The target is a cysteine methyltransferase from Actinomycetes. Its binding site spans a largely hydrophobic helical face, an adjoining loop and the C-terminal tail.

Target sequence: MDEDYVEAVLALVEQVPPGRVTTYGAIARLVGTAGPRQVGQVMALHGDAVPWWRVVHADGRPATCHDGTALKHLRAEGVPLTASGRVDVTPAR

The binder is a nanobody, starting from: EVQLVESGGGLVQPGGSLTLSCAASGFTDGILEDAWYRQAPGKKRELVAGILSNGYTLYDDSVKGRFTISRDNAKNSVYLQMNSLRAEDTAVYYCARYSWGSSGVLEAVWGQGTLVTVSS

Predicted starting complex, target first:
Amino acid sequence: MDEDYVEAVLALVEQVPPGRVTTYGAIARLVGTAGPRQVGQVMALHGDAVPWWRVVHADGRPATCHDGTALKHLRAEGVPLTASGRVDVTPAR
Amino acid sequence: EVQLVESGGGLVQPGGSLTLSCAASGFTDGILEDAWYRQAPGKKRELVAGILSNGYTLYDDSVKGRFTISRDNAKNSVYLQMNSLRAEDTAVYYCARYSWGSSGVLEAVWGQGTLVTVSS
Repeated sequence: MDEDYVEAVLALVEQVPPGRVTTYGAIARLVGTAGPRQVGQVMALHGDAVPWWRVVHADGRPATCHDGTALKHLRAEGVPLTASGRVDVTPAR
Repeated sequence: EVQLVESGGGLVQPGGSLTLSCAASGFTDGILEDAWYRQAPGKKRELVAGILSNGYTLYDDSVKGRFTISRDNAKNSVYLQMNSLRAEDTAVYYCARYSWGSSGVLEAVWGQGTLVTVSS
């Protein structure tokens, strides 16, 4: 995996503040190469030092990496979750 | 109302230069990234360059060394300096701002686009 790509993904995720979320697809569009699956690979392999739990699937499901602890982190930051444990990722606009 | 307005597009010869500008207004939320995308006829819109809120820049490989993205926070404007232009750079260029809405979810706002034509 290209080191510049990894660095760009991690730099973007590092800038997501507490209580805010984005999606793998949005990061892929922001980096401009590869798709959401490749973003997921970066997060799984290199994401320990960045707020990986703030990146969710397109349908709002939390990340399953890091022993499935994303939901706990999201709740601690006050991110609204549905009864099924999903984030509403529909943009206001 | 939030708005992005691009300007600076036009007709230029290969090897020439243009500066695109994007004036932002109405944004009250934090920004993750400002970016320039382009769309050539019959192709998908693709990233050209991005600048994160902390100043980190990223570029598509096809424009590295030729294009420079910058942001002037005082003027609430984003720029794309395009040098050594090639026919393949012909496209409609869009600026986009990715910001945090009141919902806490990342949202994109797009400009109307500005046409750059590099004659060959």

Numbering is sequential along each chain, with no antibody scheme. Initially, CDR1 and CDR2 meet the helices around target L12, Q15 and L30, while CDR3 pairs with the backbone of target V21 and reaches the tail. All structures and changes in binding are predicted, not measured. Each design mutates the incumbent, the best binder so far, and is compared with it.

How does L52S+W100Q look for binding? Very poor: predicted binding deteriorates sharply, and the starting design stays. Binder L52 rests against target A11 and L12, and binder W100 against target V16, P17 and R20. With smaller, polar replacements, no reliable complex emerges. Lost hydrophobic contact is a likely cause, though neither mutation can be singled out.

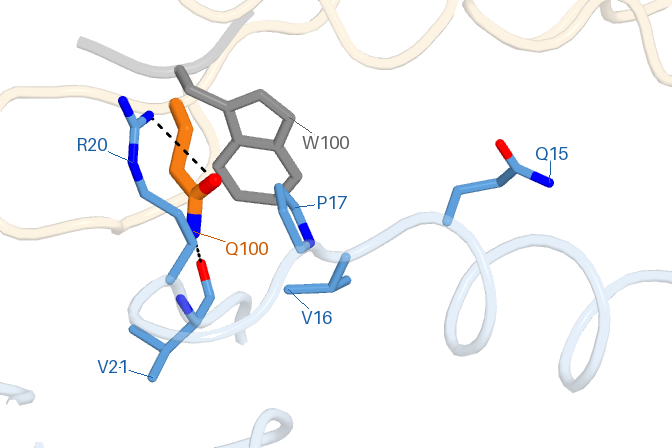
W100Q is shown with the old side chain in gray, the new one in orange, and target Q15, V16, P17, R20 and V21 in blue. Throughout, dashed lines are the polar contacts of just the one model drawn; the discussion ignores those that don't recur across predictions.

What would you expect L52V to do to the strength of binding? It is predicted to strengthen it, and this design becomes the incumbent. The CDR2 side chain keeps target L12 and trades A11 for Q15. Binder E33 gains target L12, although binder S53 loses its hydrogen bond to target Q15. A compact hydrophobic residue may fit this helix better.

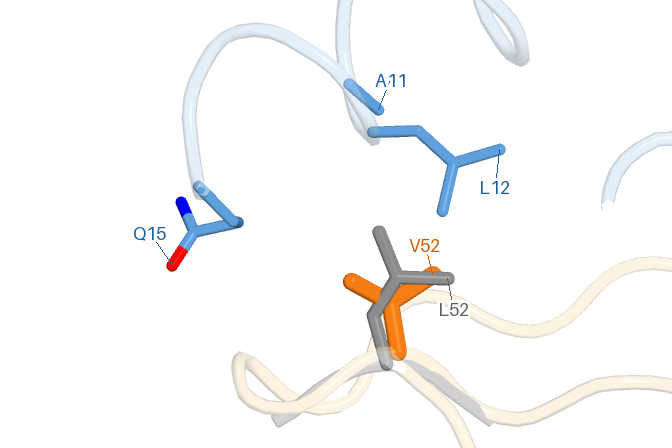
L52V is shown with target A11, L12 and Q15.

What effect does Y98F+W100Y have on affinity? None is discernible in the prediction, so the incumbent stays. In CDR3, F98 still meets target L30, while Y100 gives up target V16 and hydrogen-bonds to the backbone of target V21. Binder L106 loses its own backbone bond to that residue, so gains and losses may cancel.

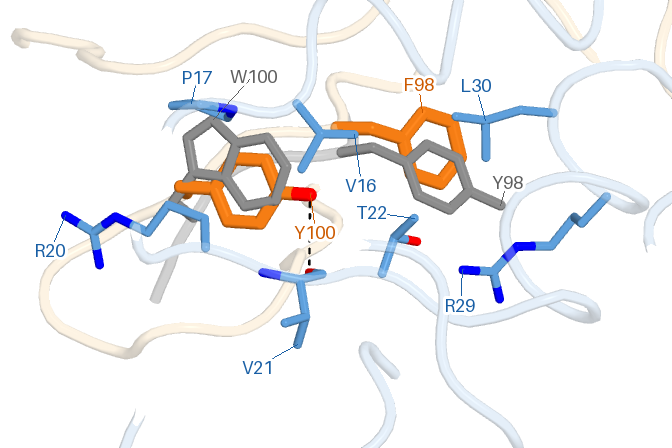
Y98F+W100Y is shown with target V16, P17, R20, V21 and L30.

How does E33Y+V52L look for binding? Poor: modelled binding deteriorates, and neither mutation is kept. In CDR1, Y33 gains a hydrogen bond to the backbone of target L30 but loses target L12. Binder L52 returns to target A11 and L12, undoing the earlier improvement, which probably explains at least part of the decline.

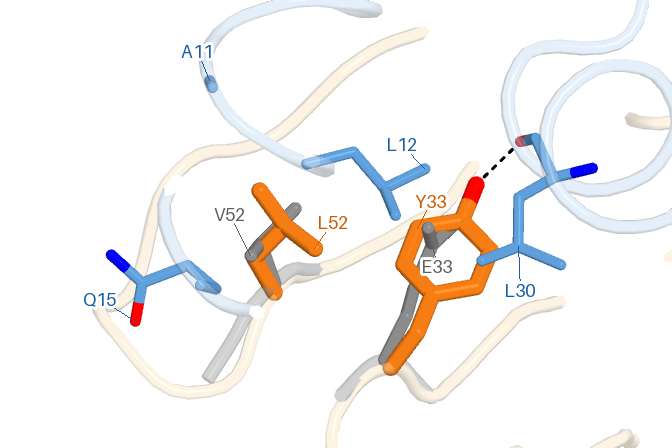
E33Y+V52L appears beside target A11, L12, Q15 and L30.

What, if anything, would V52M+L58W do to binding strength? It is expected to weaken it, leaving the incumbent in place. Both CDR2 side chains reach further, M52 adding target A11 and W58 adding target A8 to its contact with V31. However, binder E33, N54 and Y56 lose target L12, Q15 and E7, respectively. The extra bulk may displace its neighbours.

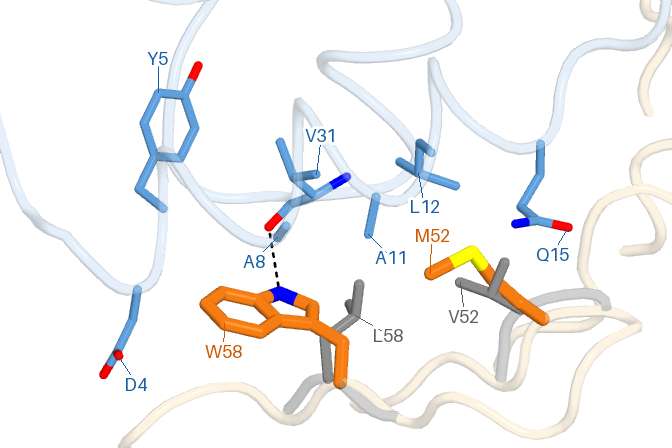
V52M+L58W is shown with target A8, A11, L12, Q15 and V31.

How would you rate the effect of Y98F alone on affinity? Computed affinity is about the same, and Y98 stays. Either ring lies against target L30. Binder L32 gains that residue too, while binder V105 loses target V21. The tyrosine hydroxyl appears to contribute little.

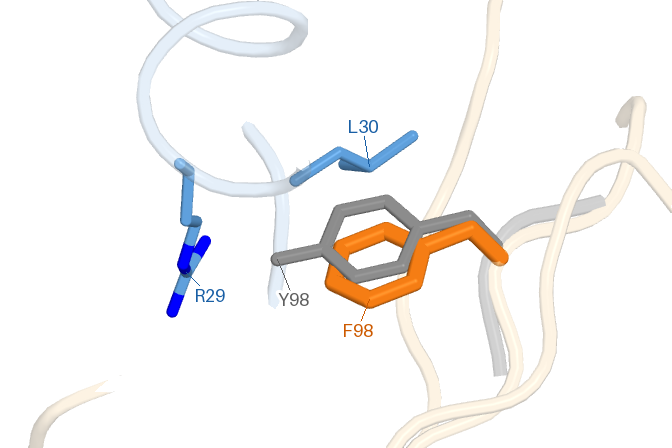
Y98F appears beside target R29 and L30.

How does W100F+S103K look for binding? Promising: predicted binding improves, and both mutations are carried forward. In CDR3, F100 keeps tryptophan's contacts with target V16, P17 and R20. Where binder S103 only grazes the tail, K103 forms a salt bridge with target D88 and hydrogen-bonds to the side chain and backbone of target T90. Lysine's reach and charge plausibly help, though this pair does not separate the mutations.

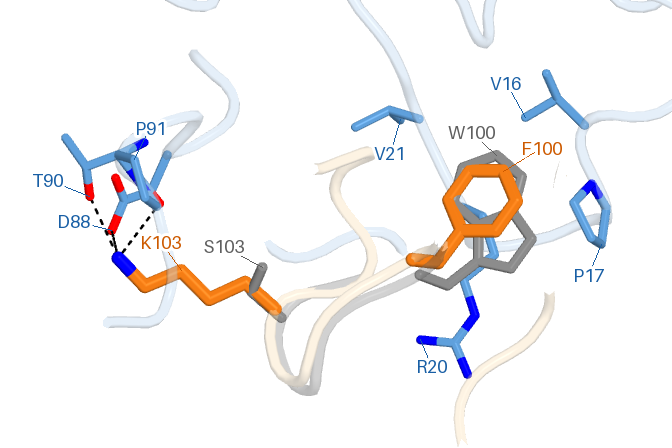
W100F+S103K is shown with target V16, P17, R20, D88 and T90.

What would you expect L32F+G101S to do to binding strength? It is predicted to strengthen it, giving a new incumbent. In CDR1, F32 loses leucine's contacts with target L12 and Q15 and finds no lasting partner. In CDR3, position 101 goes from brushing target R20 to brushing target A92 and R93. These contacts do not explain the gain. The benefit may be indirect, since binder D29 now forms a salt bridge with target R20 and binder I31 meets target P17.

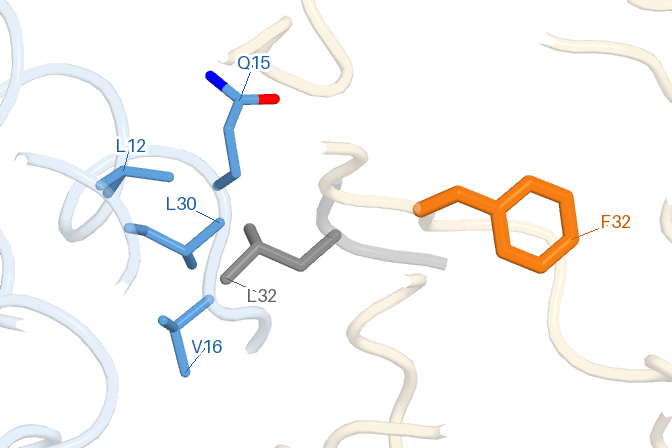
L32F appears with target L12, Q15, V16 and L30.

What effect does K103S have on affinity? Predicted affinity falls steeply, so K103 stays. Without the lysine that links CDR3 to target D88, T90 and A92, the binder has no dependable placement. This single reversal isolates K103 as important to the incumbent, probably because serine is short and uncharged.

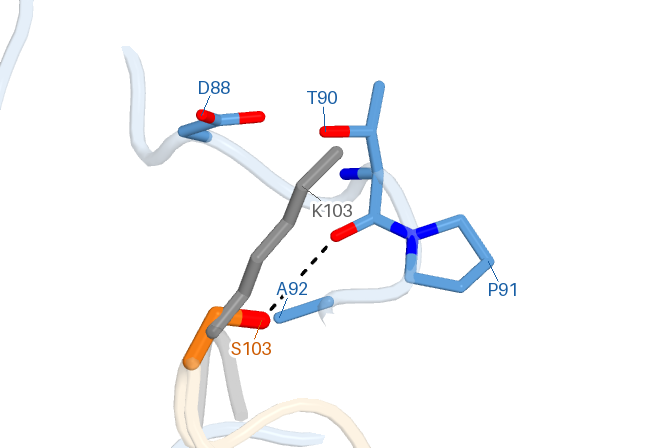
K103S is shown with target D88, T90, P91 and A92.

How does E33Y+E107G look for binding? Very poor: computed binding is much weaker, and the pair is dropped. Binder Y33 keeps target L12 and L30, adding a hydrogen bond to the latter's backbone. In CDR3, G107 loses glutamate's hold on target P91 and A92 and its salt bridge with target R93. The bridge from binder D29 to target R20 also disappears. Releasing the tail is a plausible cause, but either mutation may contribute.

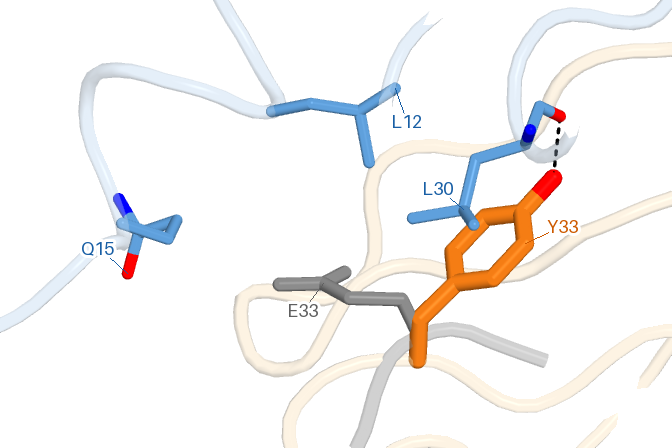
E33Y appears beside target L12, Q15 and L30.

What, if anything, would S53R+S101E do to binding strength? It is expected to weaken it greatly, so both serines stay. In CDR2, R53 retains a hydrogen bond to target Q15, while binder E101 loses serine's faint contact with the tail. Binder N54, K64 and S99 lose their links to target Q15, D4 and R93, respectively. The larger, charged residues may unsettle both loops.

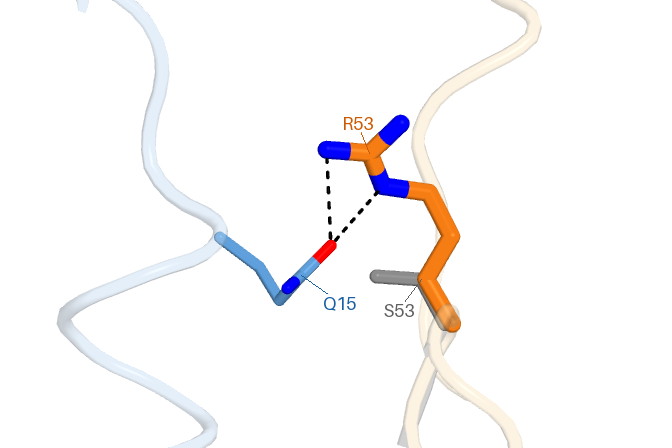
S53R is shown with target Q15.

How would you rate the effect of Y56H+Y98K on affinity? Modelled affinity decreases sharply, and the incumbent stands. In CDR2, Y56 lies against target E7 and A8, while binder Y98 covers target A26 and L30. With both replaced, no convincing bound arrangement appears. A charge at that hydrophobic patch could be costly, but histidine's share is unknown.

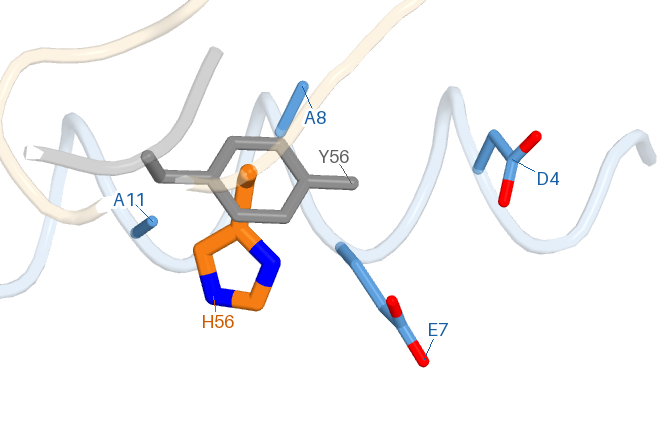
Y56H appears with target D4, E7, A8 and A11.

How does V52Y+Y98T look for binding? Very poor: predicted binding deteriorates severely, and neither mutation is kept. The incumbent sets V52 against target A11 and L12, and Y98 against target A26 and L30, but the mutant cannot be placed reliably. Tyrosine may crowd the first patch, and threonine may leave the second uncovered.

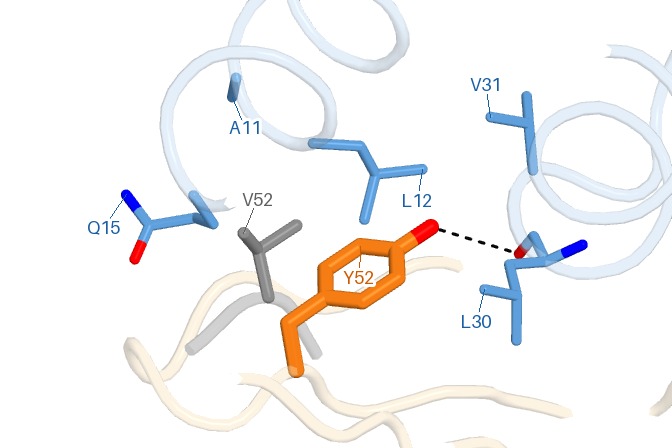
V52Y is shown with target A11, L12, Q15, L30 and V31.

What would you expect F100W+G104P to do to binding strength? It is predicted to weaken it, so the incumbent remains. Binder W100 keeps the ring contacts but trades a hydrogen bond with target R93 for one with target V21. Nearby in CDR3, P104 retains the backbone bond to target V21 and adds contact with target P80. Binder S99 and E107 also lose their bonds to target R93, suggesting that a looser tail outweighs the additions.

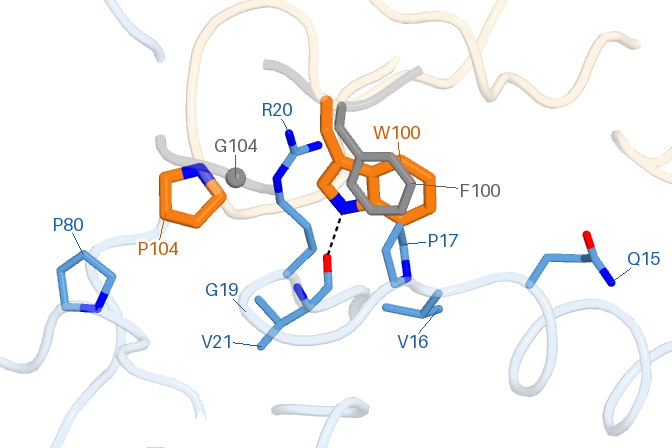
F100W+G104P appears with target V16, P17, R20, V21 and P80.

What effect does F100W+K103S have on affinity? Computed affinity drops greatly, and the pair is discarded. Binder W100 still covers target V16, P17 and R20 but lacks the backbone bond to target R93. Binder S103 merely skims target D88, losing the salt bridge and the bonds to target T90, and the binder shifts position. Given the result for K103S alone, losing lysine probably explains much of this.

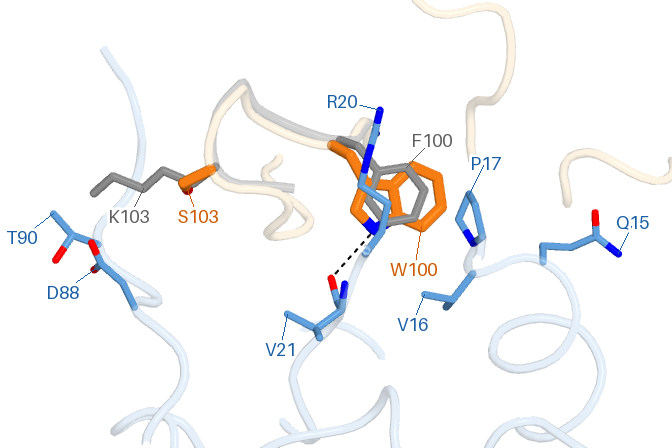
F100W+K103S is shown with target V16, P17, R20, D88 and T90.

How does E107D look for binding? Poor: modelled binding deteriorates, and E107 stays. Aspartate only brushes target P91 and A92, losing the hydrogen bond to the latter's backbone and the salt bridge with target R93. Binder S99 also lets go of that arginine. With the charge unchanged, glutamate's extra length appears to matter.

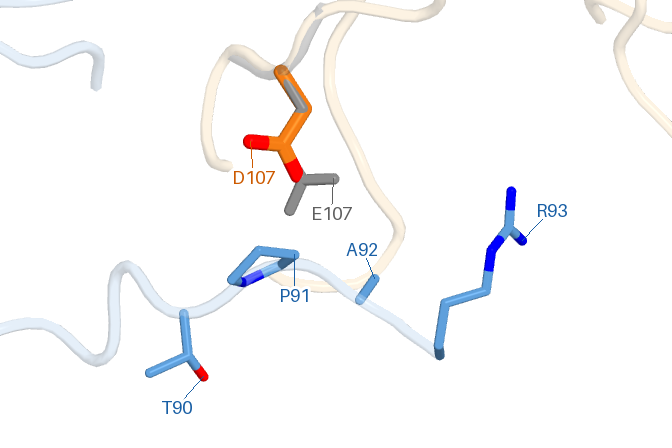
E107D appears beside target T90, P91, A92 and R93.

What, if anything, would F100Y+G104V do to binding strength? It is expected to weaken it greatly, and the incumbent holds. Binder Y100 loses target V16, and its backbone bond moves from target R93 to R20. Binder V104 keeps its bond to target V21 and adds target R20 and P80, but binder V52, K64 and S99 lose target A11, D4 and R93. The added hydroxyl, the bulk replacing glycine, or both may disturb how CDR3 sits.

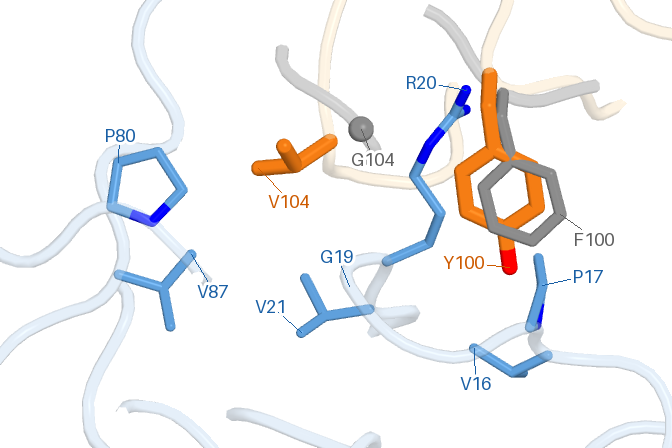
F100Y+G104V is shown with target V16, P17, R20, V21 and P80.

The best design overall carries L32F+L52V+W100F+G101S+S103K. Its interface is confidently modelled, and it is predicted to bind far better than the starting nanobody.

Final sequence: EVQLVESGGGLVQPGGSLTLSCAASGFTDGIFEDAWYRQAPGKKRELVAGIVSNGYTLYDDSVKGRFTISRDNAKNSVYLQMNSLRAEDTAVYYCARYSFSSKGVLEAVWGQGTLVTVSS

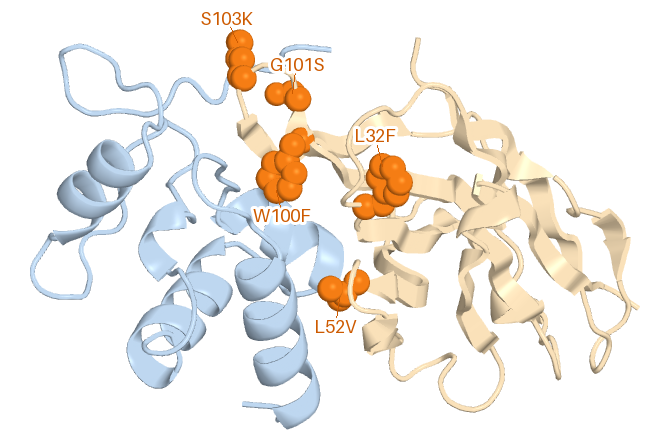
The whole final complex is shown with the target in pale blue, the binder in pale orange, and side chains that differ from the start as orange spheres.

The predictions favor a binder that holds the target's tail with long, charged side chains: lysine at 103 for target D88 and T90, and glutamate at 107 for target A92 and R93. Against the helices, they favor compact, hydrophobic valine at binder position 52 and an aromatic ring at 98, with or without its hydroxyl. Evidence from paired mutations is less certain, but supports phenylalanine at 100 against target V16, P17 and R20, glycine at 104 beside target V21, and binder E33, Y56 and the F32 and S101 pair.

The changes to avoid in the binder are shortening 103 or 107, enlarging 52 and, more tentatively, replacing hydrophobic residues at 52, 98 or 100 with polar, nonaromatic ones, or charging 53 and 101 together. Several designs add a local contact yet lose predicted affinity, so the predictions favor additions that leave the hold on the tail intact.